# Fitting a helical minibinder to FlgN

The binding site on FlgN, a flagellar export chaperone from Chromobacterium, posed a problem of mixed chemistry. Its helices displayed nonpolar side chains among charged and polar ones, so a binder had to cover the former without stripping the latter of water or hydrogen-bond partners. All structures and binding outcomes described here were computed, not measured.

Target sequence: MEVVRKNMLKAMVESLDKDIVAYDAFKVLLQNQLVAMQQRDAEMLENVGMEIIELVTLLQNRNEKRVALLGAFSGGKSNISLENYIESLDERVKEVFQQKIKILHEKVNDCRQLNSRNVHVSTVQYELLQIRLNGERHTYV

Starting binder: SKKKKELLKKLNELLKDFKKFFKKIKKKDDKKGKKMSDEEFSEFLNEIRELNELILELFRDQE

Here is the predicted structure of the unmutated complex.
């Protein structure tokens, strides 16, 4: 039905907008995670870590719901991406989705870079601590 | 997908482990200030690396 499809598209836009806001929050959490490691602040490390886990879980659940919703409107096809589905839409609606997807990809990229930096920092700090704790007893590759 | 479901299970397990780990640190409340030992900090750094690596893998297949 046309009304049902319109409501689905509105729900998809709202879901993407919520993710855009959530990724901004995720960026801040990743920045604070670095600060907490540098300051060796146990309370900050715990709070930031738990907040990151909760936010990532929320993001994954929202993505799963978008995928399921898209599958229901695509005749049960499980491989249809949002980018492919919107190619069939009116040009104005398609442009709205394309802009939001572009913004979302940029924010995901920002978070990926910060996340990778924090993997590196945690790894290096861990290795330096092993040297201090046991002299030269850490494992070489 | 099946791989994504497995990663989400690992994330939930990590959340539980994170909470248990911190409860143990809080129970040792005879410590002065916020200082972690080198051993405790080393363990936290491993937990942080594991978390962040899992997150990178979770988002790897998204388009």
């Amino acid at each position: 039905m046309e009304v049902v499809r319109k409501n689905m598209l509105k729900a998809m836009v709202e879901s993407l907008d919520k993710d855009i806001v959530a990724y901004d929050a995720f960026k801040v959490l990743l920045q604070n995670q670095l600060v907490a490691m540098q300051q060796r602040d146990a309370e900050m490390l715990e709070n930031v870590g738990m907040e990151i886990i909760e936010l990532v879980t929320l993001l994954q659940n929202r993505n799963e719901k978008r995928v399921a919703l898209l599958g229901a409107f695509s005749g049960g096809k499980s491989n249809i991406s949002l980018e492919n589905y919107i190619e069939s839409l009116d040009e104005r609606v398609k442009e709205v989705f394309q802009q939001k997807i572009k913004i979302l990809h940029e924010k995901v990229n920002d978070c990926r870079q910060l996340n990778s930096r924090n993997v590196h920092v945690s790894t290096v700090q861990y290795e330096l601590l092993q040297i201090r704790l046991n002299g030269e007893r850490h494992t070489y590759v | 997908s099946k791989k994504k479901k497995e990663l989400l299970k690992k994330l939930n397990e990590l959340l539980k482990d994170f909470k248990k780990f911190f409860k143990k640190i809080k129970k040792k409340d005879d410590k002065k200030g916020k200082k972690m030992s080198d051993e405790e900090f080393s363990e936290f750094l491993n937990e942080i690396r594991e978390l962040n690596e899992l997150i990178l893998e979770l988002f790897r297949d998204q388009e």

The 63-residue binder comprised two helices joined by a loop. Each mutant was compared with the parent sequence, meaning the best design up to that point. Substitutions always refer to the binder, and FlgN residues are marked as the target's.

## N12K and F22I

The N12K/F22I mutant ranked level with the parent sequence and was not kept. On the first helix, Phe22 had lain against target Ala42, Glu43 and Glu46, and the smaller isoleucine gave up only Glu43. Position 12 made no lasting contact as either residue.

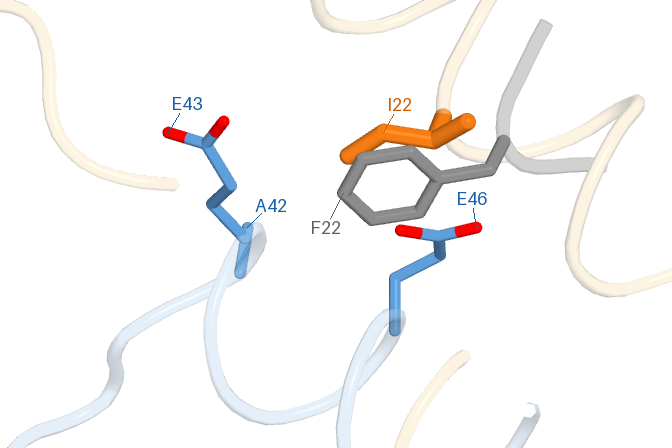
F22I near target Ala42, Glu43 and Glu46, with the old side chain gray, the new one orange and target residues blue. Here and below, any dashes link polar atoms that lie close in one sampled model; the text goes by what most predictions agree on, which may be fewer bonds.

## F41E and S42H

Combining F41E with S42H gave a poorer predicted binder. On the second helix, Phe41 had covered target Met37, Arg40, Leu45 and Leu129. Glutamate formed a salt bridge with Arg40 but abandoned Met37 and Leu45, probably a poor trade on a nonpolar patch. His42 hydrogen-bonded to the backbone of target Tyr126, replacing serine's bond to target Gln130.

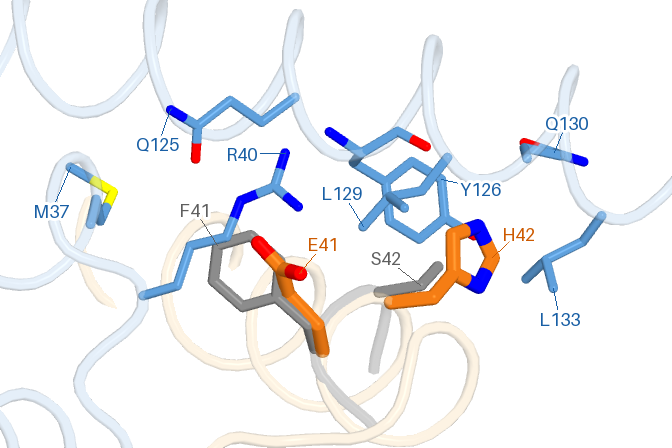
F41E and S42H among target Met37, Arg40, Tyr126, Leu129 and Gln130.

## L11K and K19F

L11K with K19F was predicted to destabilize the complex severely. Leu11, in the first helix, had rested on target Ile53 and Val56, whereas lysine left both and hydrogen-bonded to target Thr57. Phe19 touched target Met50 just as Lys19 had. The lost hydrophobic packing at position 11 was the likelier cause.

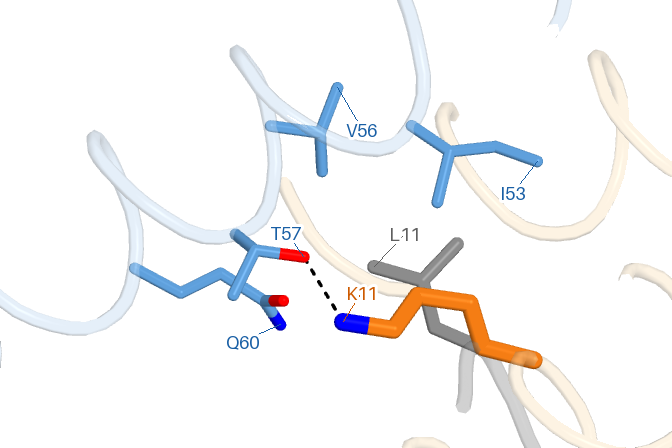
L11K beside target Ile53, Val56 and Thr57.

## M36L and R49I

The M36L/R49I mutant outperformed the parent sequence in silico and replaced it. In the loop, Leu36 retained a backbone hydrogen bond to target Arg40 and packing against target Ala42, while also reaching target Leu45. On the second helix, Ile49 settled against target Ser122 and Thr123, which arginine had only grazed. Binder Lys34 gained a backbone bond to target Ala42, suggesting a better-seated loop, although either substitution could have contributed.

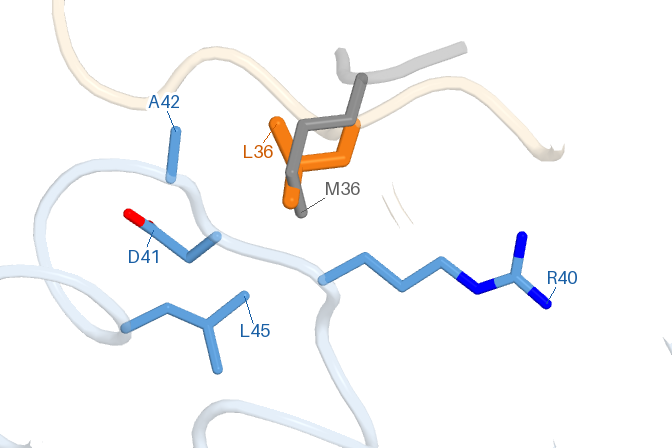
M36L beside target Arg40, Ala42 and Leu45.

## S42Q and F59I

Predicted binding was essentially unchanged by S42Q and F59I, and neither was retained. Gln42 kept the hydrogen bond to target Gln130 and added one to the backbone of target Tyr126. Near the second helix's end, Phe59 had touched target Tyr23, Phe26, Val108, Cys111 and Arg112, but isoleucine held only Arg112. The gain and loss may have cancelled.

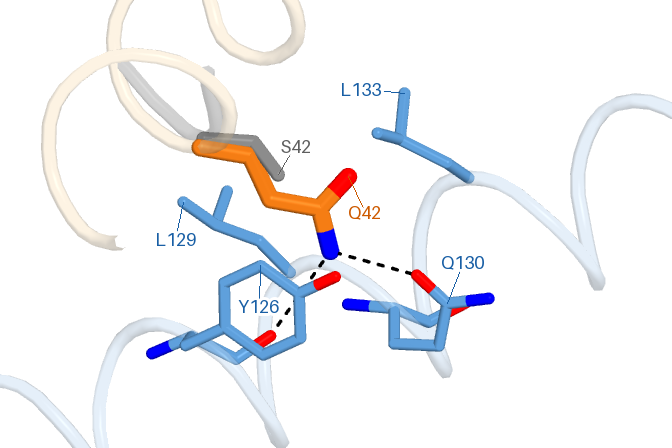
S42Q near target Tyr126, Leu129 and Gln130.

## N46K and E53K

The N46K/E53K mutant ranked about the same, so the parent sequence stood. Both second-helix positions kept their partners, target Tyr126 for position 46 and target Val119 for position 53. Tolerance of even a charge reversal suggested that these contacts depended little on the side chains' polar tips.

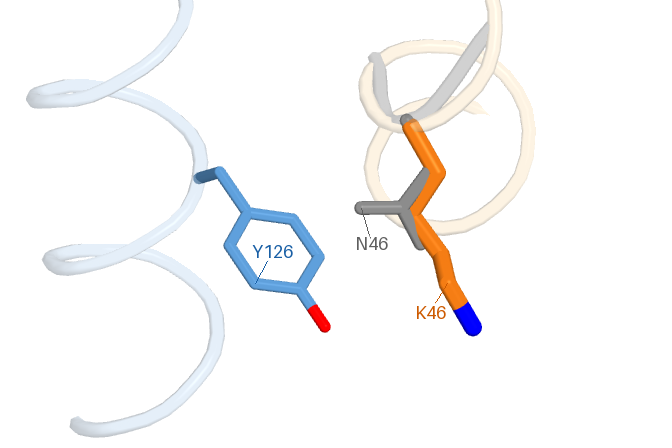
N46K beside target Tyr126.

## G33H and I49Q

G33H with I49Q made no appreciable difference in silico and was set aside. Loop residue Gly33 had brushed target Asp41 and Glu43, while histidine found no stable partner. Gln49 lost isoleucine's packing on target Ser122 and only skimmed Thr123. This hinted that the earlier improvement owed more to Leu36 than to Ile49.

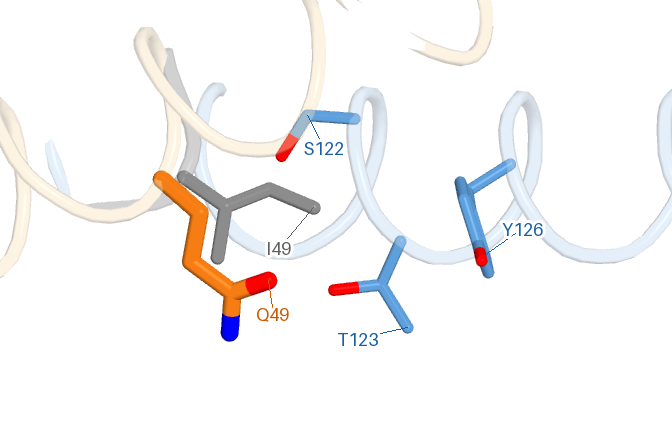
I49Q near target Ser122 and Thr123.

## F22V and F41Q

Predicted binding was weaker with F22V and F41Q. In this parent sequence, Phe22 spanned target Ala42, Leu45 and Glu46, but valine reached only Glu46. Gln41 hydrogen-bonded to target Gln125 and the backbone of target Met37, yet lost the ring's packing on Met37 and Leu45. Both substitutions thus withdrew from target Leu45, and the new polar bonds apparently could not compensate.

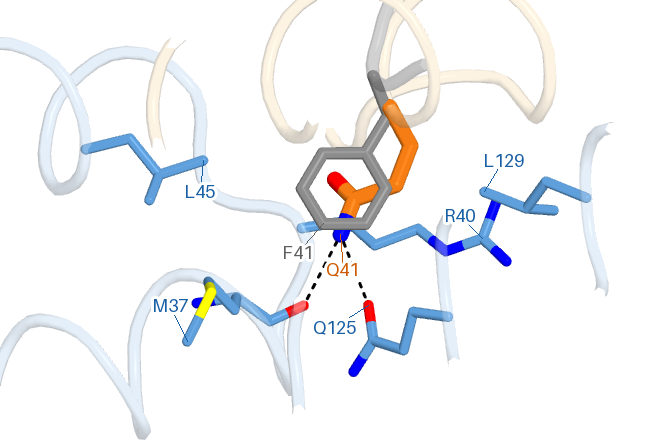
F41Q among target Met37, Arg40, Leu45, Gln125 and Leu129.

## L56N and E63T

The L56N/E63T mutant was neither a better nor a poorer predicted binder and was not adopted. Leu56, on the second helix, had made only glancing contact, and asparagine supplied a hydrogen bond to target Asn115. The terminal residue went from no steady partner to slight contact with target Glu83 and His105. Both positions appeared peripheral.

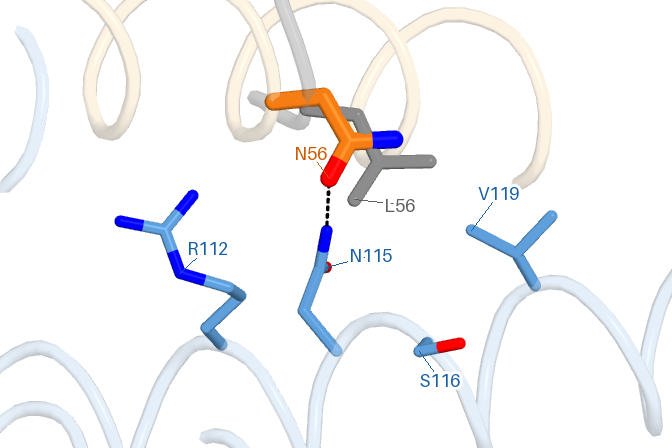
L56N near target Arg112, Asn115 and Val119.

## F22L and N46V

F22L together with N46V underperformed in silico. Leu22 kept target Glu46 but lost Ala42 and Leu45, while Val46 preserved the contact with target Tyr126. Position 22 was the more plausible culprit, since leucine was hydrophobic but lacked the ring's reach.

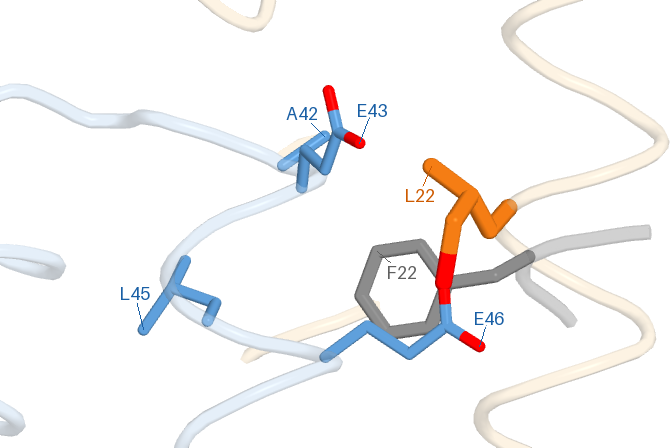
F22L beside target Ala42, Leu45 and Glu46.

## F22V and Q62F

The F22V/Q62F mutant ranked lower than the parent sequence. Val22 again touched only target Glu46. Near the binder's C terminus, Phe62 packed against target Tyr23 and Asn63, which glutamine had scarcely reached. Any benefit from that ring seemed too small to offset the one removed.

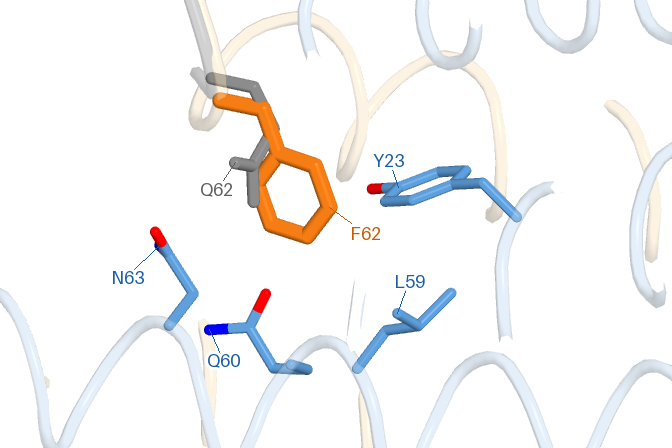
Q62F near target Tyr23, Gln60 and Asn63.

## L11Y and K35E

Introducing L11Y and K35E produced a far poorer predicted binder. Tyr11 still contacted target Val56, as leucine had. In the loop, Glu35 largely lost lysine's packing on target Arg40, despite its complementary charge, and the backbone bonds from binder Lys34 and Leu36 to target Ala42 and Arg40 disappeared. A loosened loop or an oversized tyrosine could have been responsible.

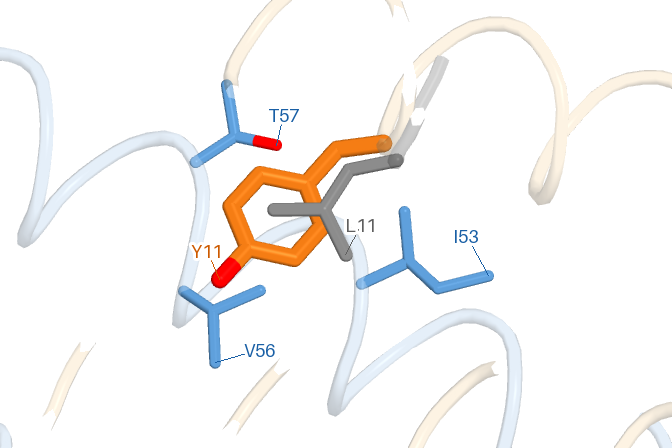
L11Y beside target Ile53, Val56 and Thr57.

## N52S and F59L

N52S with F59L was predicted to stabilize the complex, and this mutant became the parent sequence. Midway along the second helix, Ser52 kept the backbone hydrogen bond to target Asn115 but shed asparagine's other bonds to Asn115 and target Gln33. Leu59 lost target Phe26 but, unlike the earlier isoleucine, retained Tyr23, Val108 and Cys111 alongside Arg112.

Binder Leu8 and Leu58 gained contacts with target Asn61 and Leu59, respectively. The smaller side chains may have let the helices settle, but the contacts alone did not explain the improvement.

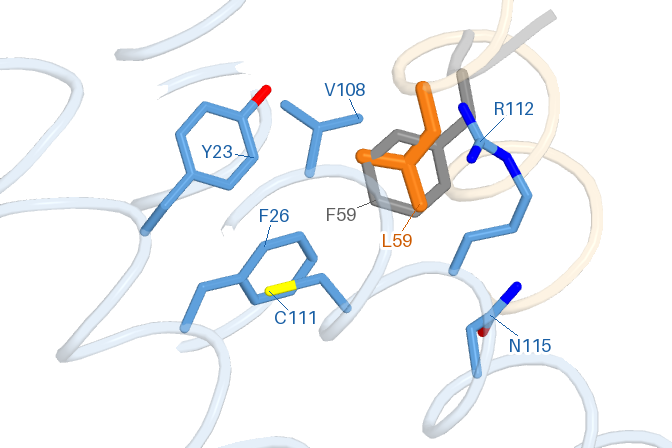
F59L among target Tyr23, Phe26, Val108, Cys111 and Arg112.

## K5R and R60V

The K5R/R60V mutant ranked alongside the parent sequence and was not carried forward. Position 5, early in the first helix, only brushed target Glu64 with either basic residue. Position 60 had no steady partner before or after, so little was at stake at the interface.

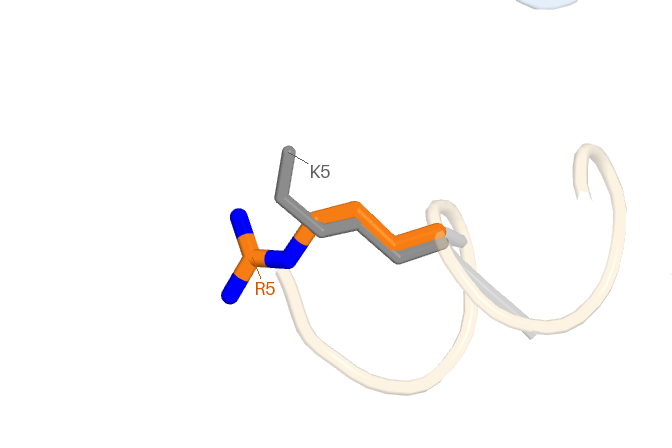
K5R, with no target residue close enough to be drawn.

## F22I and E50K

Predicted binding was much weaker with F22I and E50K. Ile22 held only target Glu46, and binder Lys34 lost its backbone bond to target Ala42. Second-helix position 50 had no steady contact in either form. F22I had been tolerated in the starting design, where isoleucine still reached Ala42, so its cost may have depended on the remodelled loop. An indirect effect of the charge reversal also remained possible.

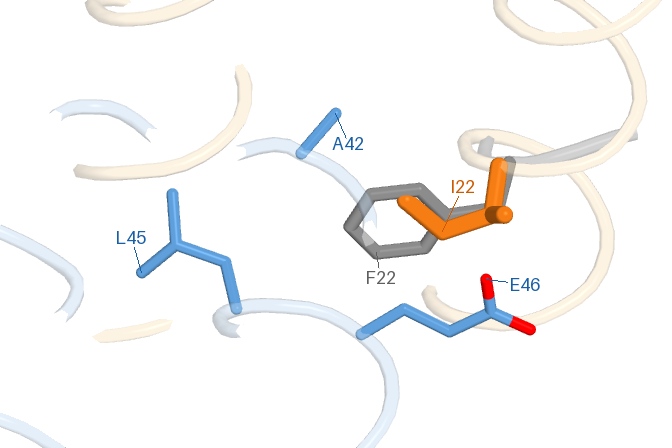
F22I beside target Ala42, Leu45 and Glu46.

## K35P and L51M

K35P paired with L51M ranked lower. Pro35 still packed on target Arg40, while Met51, in the second helix, kept target Ile53 but lost Ile52. Binder Lys4, Leu7 and Leu8 also lost contacts. Methionine's different shape or proline's rigid backbone may have shifted the binder.

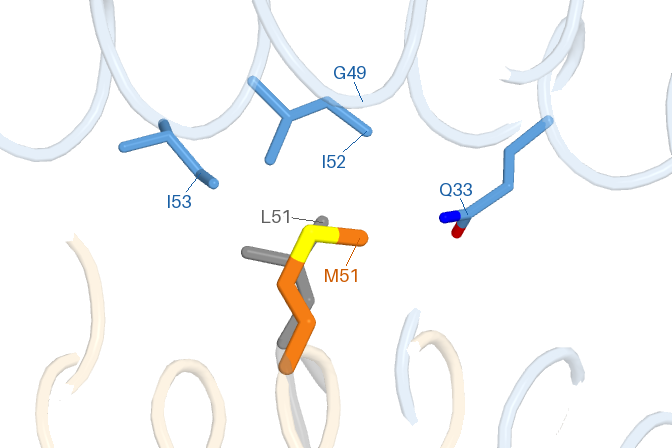
L51M near target Ile52 and Ile53.

## K4D and L36E

The K4D/L36E mutant underperformed by a wide margin in silico. Lys4 had packed against target Gln60 and Glu64, and aspartate added a hydrogen bond to Gln60 but placed like charge near Glu64. Glu36 lost all of leucine's contacts, and binder Phe22 came away from target Ala42 and Leu45. Repulsion and a detached loop probably both contributed.

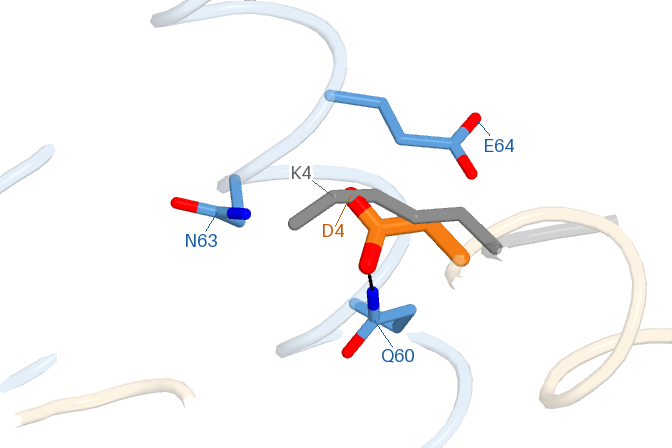
K4D beside target Gln60 and Glu64.

## The final design

The best design carried M36L, R49I, N52S and F59L. It ranked far higher than the starting binder, and its interface was predicted with confidence.

Final sequence: SKKKKELLKKLNELLKDFKKFFKKIKKKDDKKGKKLSDEEFSEFLNEIIELSELILELLRDQE

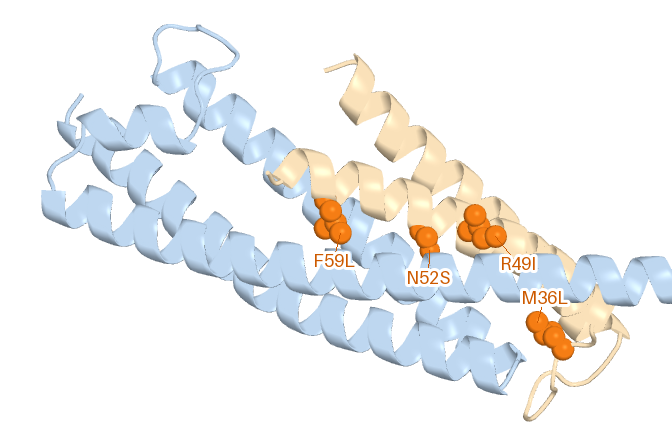
The whole final complex, with the target pale blue, the binder pale orange and side chains that differ from the start as orange spheres.

## What the predictions favored

Because substitutions came in pairs, each positional preference was an inference. The predictions chiefly favored hydrophobic cover around target Met37, Ala42 and Leu45, supplied by aromatic Phe22 and Phe41 and aliphatic Leu36. They also favored a loop whose backbone hydrogen-bonded to target Arg40 and Ala42.

Farther along, the preferred binder placed Leu11 against target Val56 and Leu51 against target Ile52 and Ile53. It paired a small Ser52 beside target Asn115 with Leu59 against target Tyr23, Val108 and Cys111. Binder positions 46, 49, 53, 56 and 60 accepted varied chemistry.

The changes to avoid were smaller side chains at position 22 in the improved designs, polar or charged residues at 11, 36 and 41, replacement of Lys35, and an acid near target Glu64. New hydrogen bonds and salt bridges did not rescue predicted binding in mutants that uncovered the nonpolar patch around target Leu45.